Side-chain recognition between a minibinder and a Salinivibrio DUF3630 protein

The target, a DUF3630 family protein from Salinivibrio: MVPSNWQLMASDGALAFYQPQLDADNAKEVCQPLLETLAASVLEWQQDADMMTWLIDFEGTRLMLKAAHYTQSVWLEALDEEGDEVISFLRRWWTRHPPL

The starting design, a 93-residue minibinder: PPPAPLSPEIEALIEQLVSARRDRPALQRVARKLYKIAQSGGPDALAAFALADFLRSKFRNDERFRRDPALLRRELRRVVRQSQAEVRSGLRQ

Folding the sequences together gives this model.
Amino acid sequence: MVPSNWQLMASDGALAFYQPQLDADNAKEVCQPLLETLAASVLEWQQDADMMTWLIDFEGTRLMLKAAHYTQSVWLEALDEEGDEVISFLRRWWTRHPPL
Amino acid sequence: PPPAPLSPEIEALIEQLVSARRDRPALQRVARKLYKIAQSGGPDALAAFALADFLRSKFRNDERFRRDPALLRRELRRVVRQSQAEVRSGLRQ
Repeated sequence: MVPSNWQLMASDGALAFYQPQLDADNAKEVCQPLLETLAASVLEWQQDADMMTWLIDFEGTRLMLKAAHYTQSVWLEALDEEGDEVISFLRRWWTRHPPL
Repeated sequence: PPPAPLSPEIEALIEQLVSARRDRPALQRVARKLYKIAQSGGPDALAAFALADFLRSKFRNDERFRRDPALLRRELRRVVRQSQAEVRSGLRQ
């Protein structure tokens, strides 16, 4: 199942989405299309009670992808200034060419 | 009227992309320069965004750009000029 209806949210320092299909046990399935769209490599992942976190590599820049099912939120976070620049580009690119 | 010349900085970045077309790490380094310029709000920001967008959207999906530097150069110039034309037509605001 490939989720659709990714709604871009305003967020300082992050590329964030409201994803209404996100639930307690489907974060991997829901987020897979986003990871494929980014062509990002997953380096690590961790699931806590209410959050899934991935460490990803995007074109040589490490980022965090997070999914919180209580708020139905999925977002990228930068780890440094290089990541901030990447996320800024990805927000603009997503806005002009929504891939999902 | 004939199209305005591209800035020397944008012309240099286009040539860096053409030179790096078969070298993924080199392309990634140029892309990061483009991301920084695109965020800057300076005079080359729209052109830098157009180049980075082309790399992400079209370059990755078409092997001809790796094999044909003249085609790649022409397309890179086209997307920059198209971004400039869109700003002018966007006077509708």

The site on the target combined a hydrophobic patch (L38, F58, V86, F89, L90 and W93) with acidic residues (E59, E82 and E85) and a basic stretch (R92 and R96, beside H97). Helix 2 of the binder mainly faced the acidic residues, while helix 3 covered much of the patch and the basic stretch. Every structure here was computed, and every outcome was inferred from those models rather than measured. Each variant was made from, and compared with, the best design so far, called the working design.

1. R60->A, in helix 3, gave a poorer predicted binder. The arginine had only grazed target A39, and the alanine variant could not be placed on the target with confidence. So faint a contact did not explain the loss. R60 was retained.

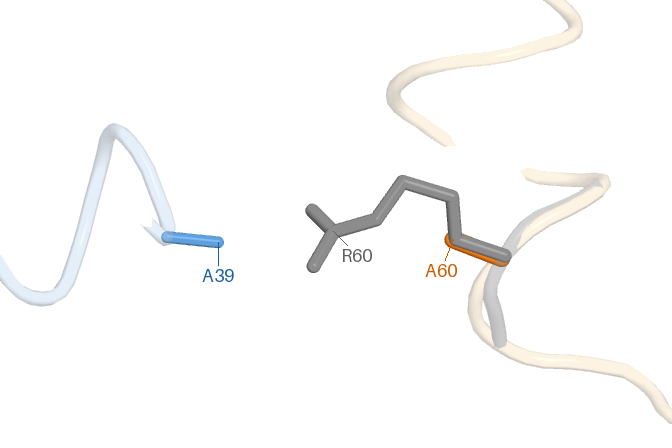
R60->A near target A39, with the variant overlaid on the earlier pose; in the close-ups the old side chain is gray, the new one orange and the target's residues blue. Each close-up shows one of several predicted models, with close polar atoms joined by dashes; the text follows the consensus of the predictions, so the two can differ.

2. R56->F, also in helix 3, left predicted binding about the same. The arginine had hydrogen-bonded to the backbone of target T37 and L38, formed a salt bridge with E59 and lain against L38, F58, F89 and W93. Phenylalanine kept those hydrophobic partners and added L90, while binder R60 took over the bond to target T37. The gains seemed to offset the lost polar contacts, and the mutation was not adopted.

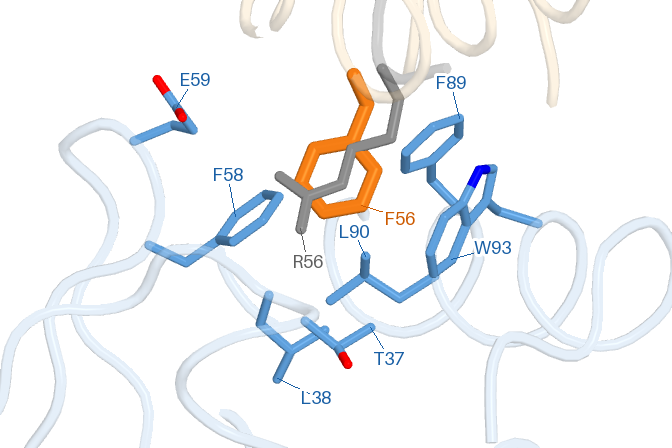
R56->F among target T37, L38, F58, E59, F89, L90 and W93.

3. With R32->N in helix 2, the design was a poorer predicted binder. R32 had formed a salt bridge with target E82 and a hydrogen bond to the backbone of E59. No reliable pose emerged for the variant, but a short, neutral amide was unlikely to reproduce both interactions.

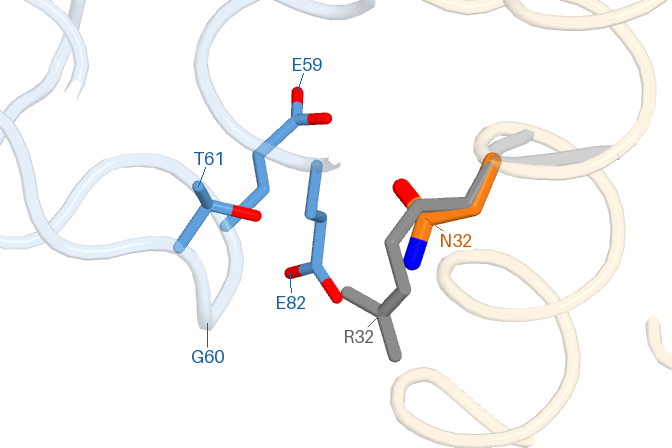
R32->N superimposed on the earlier pose, with target E59, G60, T61 and E82.

4. F49->Y, in helix 3, made a poorer predicted binder. The phenylalanine had rested against target F89, R92 and R96, where the arginine stems offered further nonpolar surface. Tyrosine's hydroxyl may have been hard to fit or costly to bury there, although the variant's placement was too uncertain to tell.

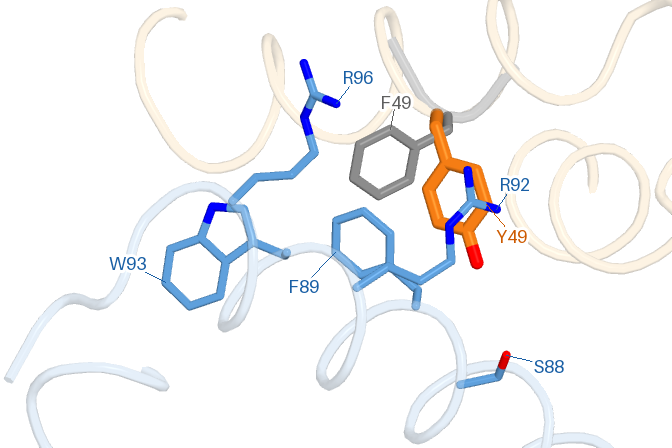
F49->Y laid over the earlier pose, beside target F89, R92, W93 and R96.

5. Q39->A, in helix 2, produced a far better predicted binder. Alanine touched target E85 just as glutamine had, and the new contacts appeared elsewhere: binder Y35 reached target F58, binder K36 formed a salt bridge with target E85, and binder D53 formed another with target R96. Trimming the side chain plausibly let the helices settle more closely onto the site. This variant became the working design.

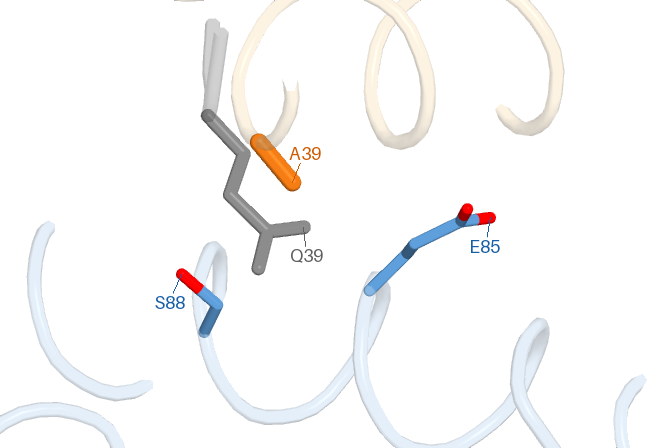
Q39->A beside target E85 and S88.

6. The F49->L variant was a far poorer predicted binder. It had no dependable pose, so the fate of the contacts with target F89, R92 and R96 could not be read. Since leucine is also hydrophobic, the result suggested that the position needed the reach or flat face of a ring.

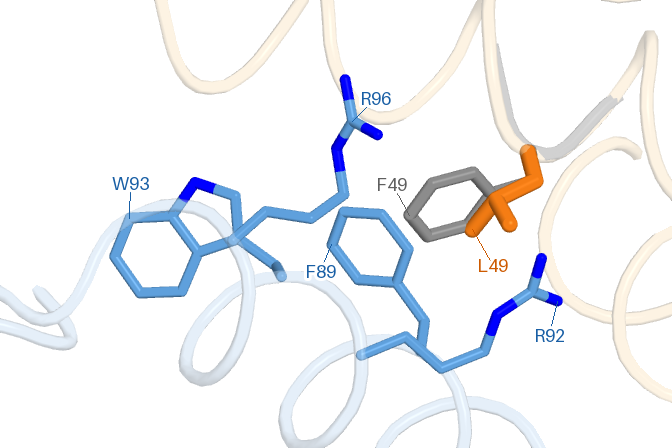
F49->L overlaid on the earlier pose, with target F89, R92, W93 and R96.

7. F49->N yielded a far poorer predicted binder, again without a trustworthy model of the complex. A small polar amide was presumably a bad substitute for a ring lying against target F89 and two arginines. Taken with the tyrosine and leucine results, this pointed to a preference for a side chain both aromatic and wholly nonpolar, and F49 stayed.

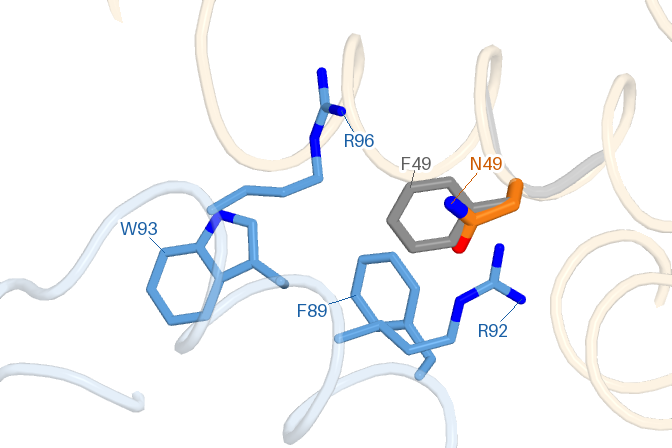
F49->N set on the earlier pose, near target F89, R92, W93 and R96.

8. R56->F, now in the design carrying A39, was neither a better nor a poorer predicted binder. The ring gave up arginine's polar bonds to target T37, L38 and E59, kept F58, F89 and W93, and added packing against L38 and L90. The salt bridges of binder K36 and D53 disappeared, as did the contact of binder A39 with target E85. Fuller coverage of the patch apparently only balanced these losses, so R56 remained.

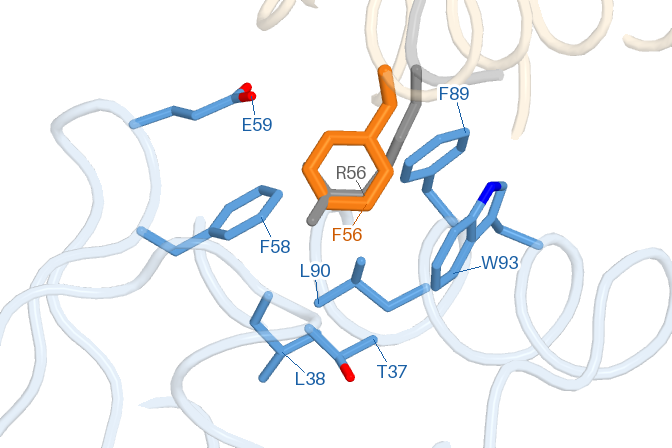
R56->F with target T37, L38, F58, E59, F89, L90 and W93 around it.

9. R92->E, in a loop of the binder, made little difference to predicted binding. Neither residue held a lasting contact with the target, which probably explained why a charge reversal was tolerated. The salt bridge between binder K36 and target E85 was lost, and the mutation was not carried forward.

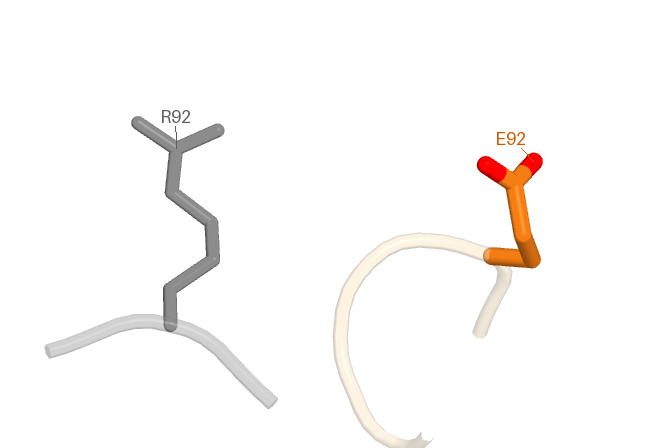
Binder mutation R92->E, with the old binder overlaid on the new pose and no target residue near enough to draw.

10. L55->Y, in helix 3, gave a better predicted binder. Leucine had made no consistent contact with the target, whereas the longer tyrosine lay against target E59. The gain likely came from bringing an unused position into the interface. Y55 joined A39 in the working design.

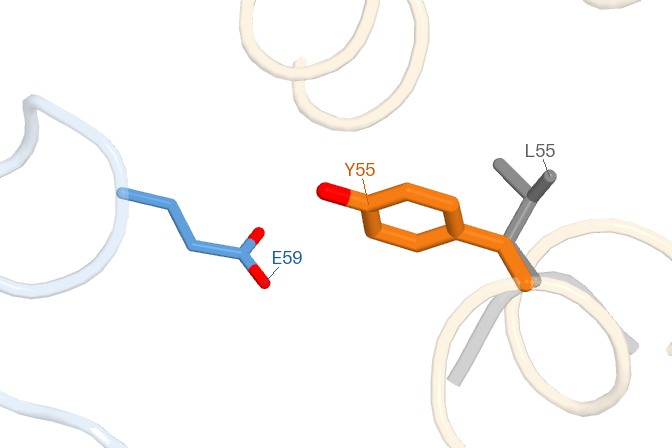
L55->Y next to target E59.

11. After Y35->H in helix 2, the design was a poorer predicted binder. Tyrosine had spanned target F58, E85, V86 and F89 and hydrogen-bonded to E59. Histidine kept only E85 and F89. Its smaller, more polar ring seemed unable to bridge the hydrophobic and acidic parts of the site as fully, and Y35 was kept.

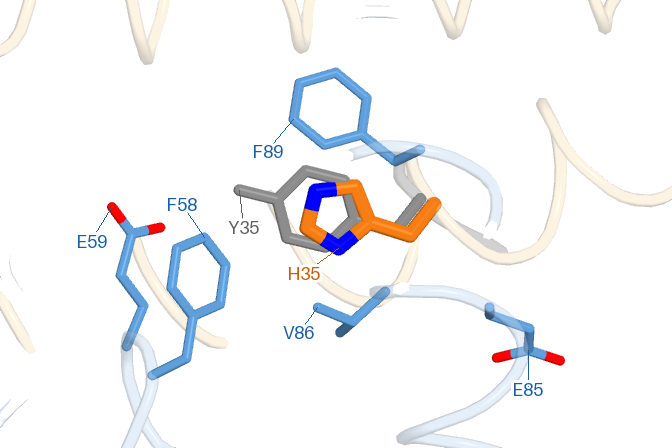
Y35->H among target F58, E59, E85, V86 and F89.

12. R32->L resulted in a far poorer predicted binder. Leucine still touched target E82 but could supply neither the salt bridge to it nor the hydrogen bond to the E59 backbone. Binder Y35 also lost its packing against target V86, and binder R56 its packing against target L38. As with asparagine, removing the positive charge appeared costly, and nonpolar contact did not compensate.

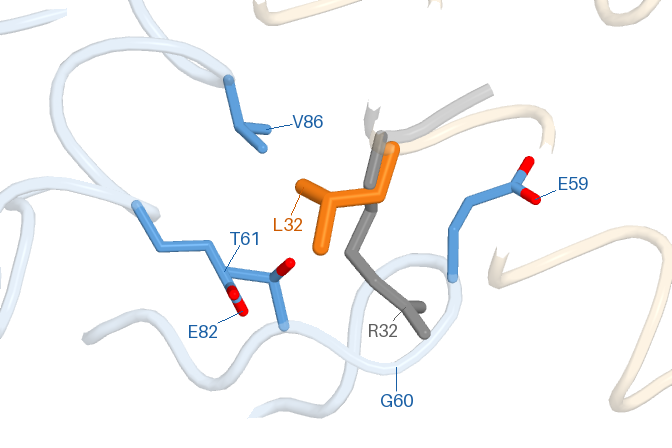
R32->L facing target E59, G60, T61, E82 and V86.

13. R56->F, made with both A39 and Y55 in the binder, was a better predicted binder. The ring replaced arginine's backbone hydrogen bonds and salt bridge with packing alone, against target L38, F58, E59, F89 and W93. Meanwhile a hydrogen bond to target E59 passed from binder Y35 to Y55. Only Y55 distinguished this sequence from variant 8, which suggested that the tyrosine met the polar needs of E59 and freed position 56 to serve the hydrophobic patch. F56 entered the working design.

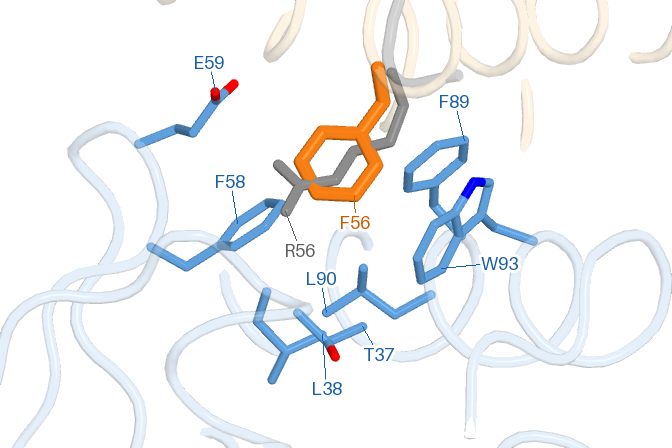
R56->F shown against target T37, L38, F58, E59, F89, L90 and W93.

14. F56->I made the design a poorer predicted binder. Isoleucine retained target F58, E59, F89 and W93 but no longer reached L38, and binder Y35 lost target F58. New contacts, from binder A38, F49 and R60 to target R92, W93 and L38 respectively, did not make up the difference. The shorter, branched side chain probably covered the patch less well than either phenylalanine or arginine.

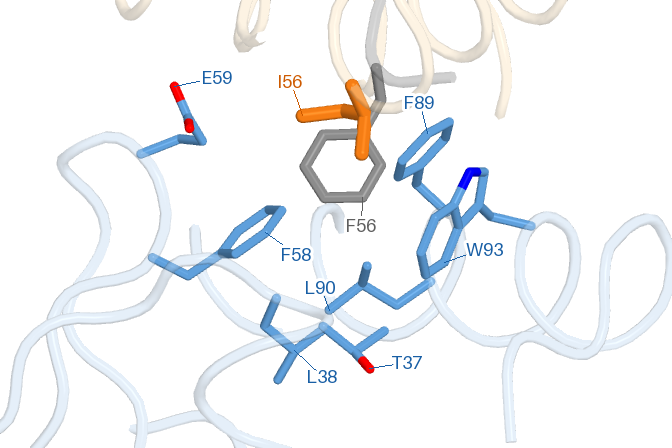
F56->I amid target L38, F58, E59, F89, L90 and W93.

15. The R32->K variant was about as good a predicted binder as the working design. In that design, arginine had touched target E82 and hydrogen-bonded to the backbone of E59. Lysine bonded to the backbone of neighbouring G60 instead and formed a salt bridge with E82. Elsewhere, the backbone of binder A38 gained a hydrogen bond to target R92, and binder F56 lost contact with target E59. Either long cationic side chain seemed to serve, and R32 was left in place.

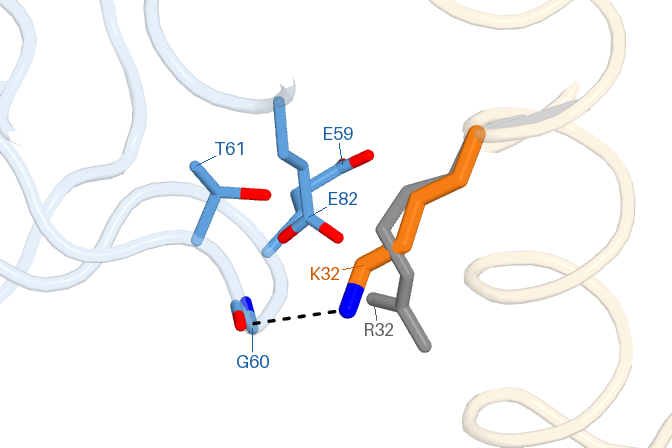
R32->K beside target E59, G60, T61 and E82.

16. R24->N, in helix 2, gave a far poorer predicted binder. In the working design R24 had formed a salt bridge with target E59, which neutral asparagine could not do. Losing that charge pair may have been responsible, but the variant could not be positioned reliably enough to confirm it. R24 was retained.

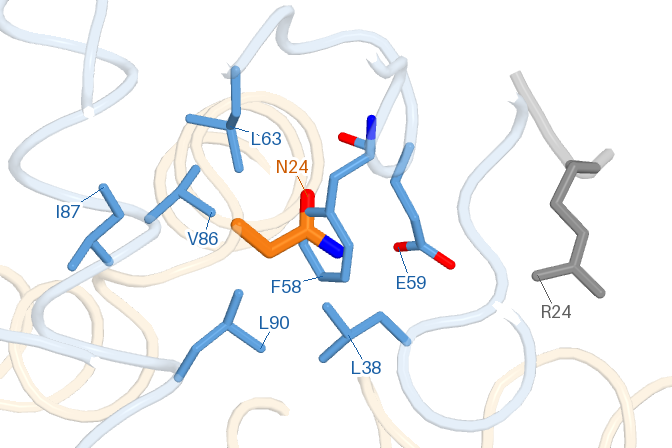
R24->N superimposed on the earlier pose, with target residues including L38, F58, E59 and V86.

17. With Q28->Y in helix 2, the design was a better predicted binder. Both residues lay against target E59, and the differences arose nearby. Binder Y35 regained its hydrogen bond to target E59 and also pressed against it, while binder F56 exchanged target E59 for L90. The broader ring may have steadied the glutamate in a position that suited its other partners. Y28 was kept.

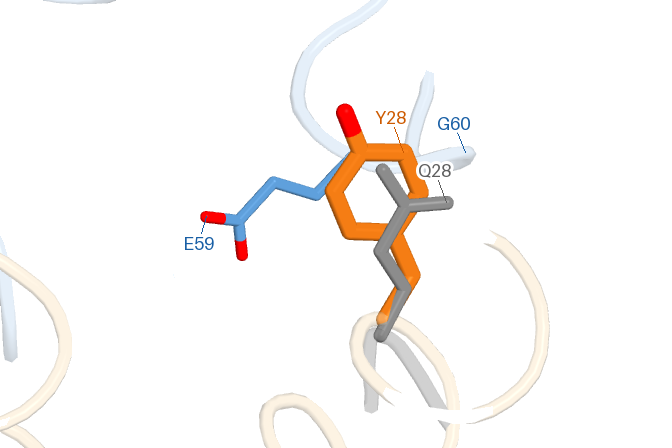
Q28->Y alongside target E59 and G60.

The best design overall was variant 17, which carried Q28->Y, Q39->A, L55->Y and R56->F. It was a far better predicted binder than the starting design, and its interface was modelled with confidence.

Its sequence: PPPAPLSPEIEALIEQLVSARRDRPALYRVARKLYKIAASGGPDALAAFALADFYFSKFRNDERFRRDPALLRRELRRVVRQSQAEVRSGLRQ

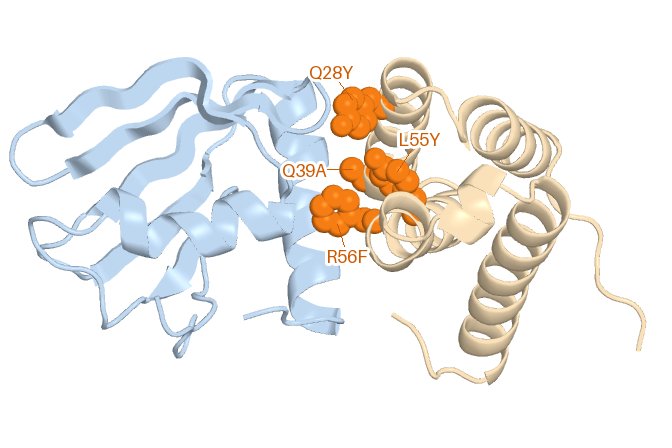
The whole final complex, with the target pale blue, the binder pale orange and the side chains that differ from the start as orange spheres.

Over the target's hydrophobic patch, the predictions favored aromatic side chains. Binder position 49 did best with phenylalanine against target F89, R92 and R96, and position 35 with a tyrosine that covered target F58, V86 and F89 while hydrogen-bonding to E59. At binder position 56, phenylalanine outperformed arginine only once Y55 was present, so a mutation that was neutral in one setting proved useful after its neighbour changed.

Along the acidic side, the predictions favored tyrosines at binder positions 28 and 55 around target E59, arginine at 24, and arginine or lysine at 32 near target E82. Opposite target E85, a small alanine at binder position 39 was preferred to glutamine. Salt bridges from binder K36 to target E85 and from binder D53 to target R96 flanked the modelled interface, though neither position was varied. The changes to avoid, by these predictions, were removing the positive charge at binder position 24 or 32, shrinking the ring at 35, replacing the ring at 49 or 56 with a smaller side chain, adding a hydroxyl at 49, and cutting R60 back to alanine.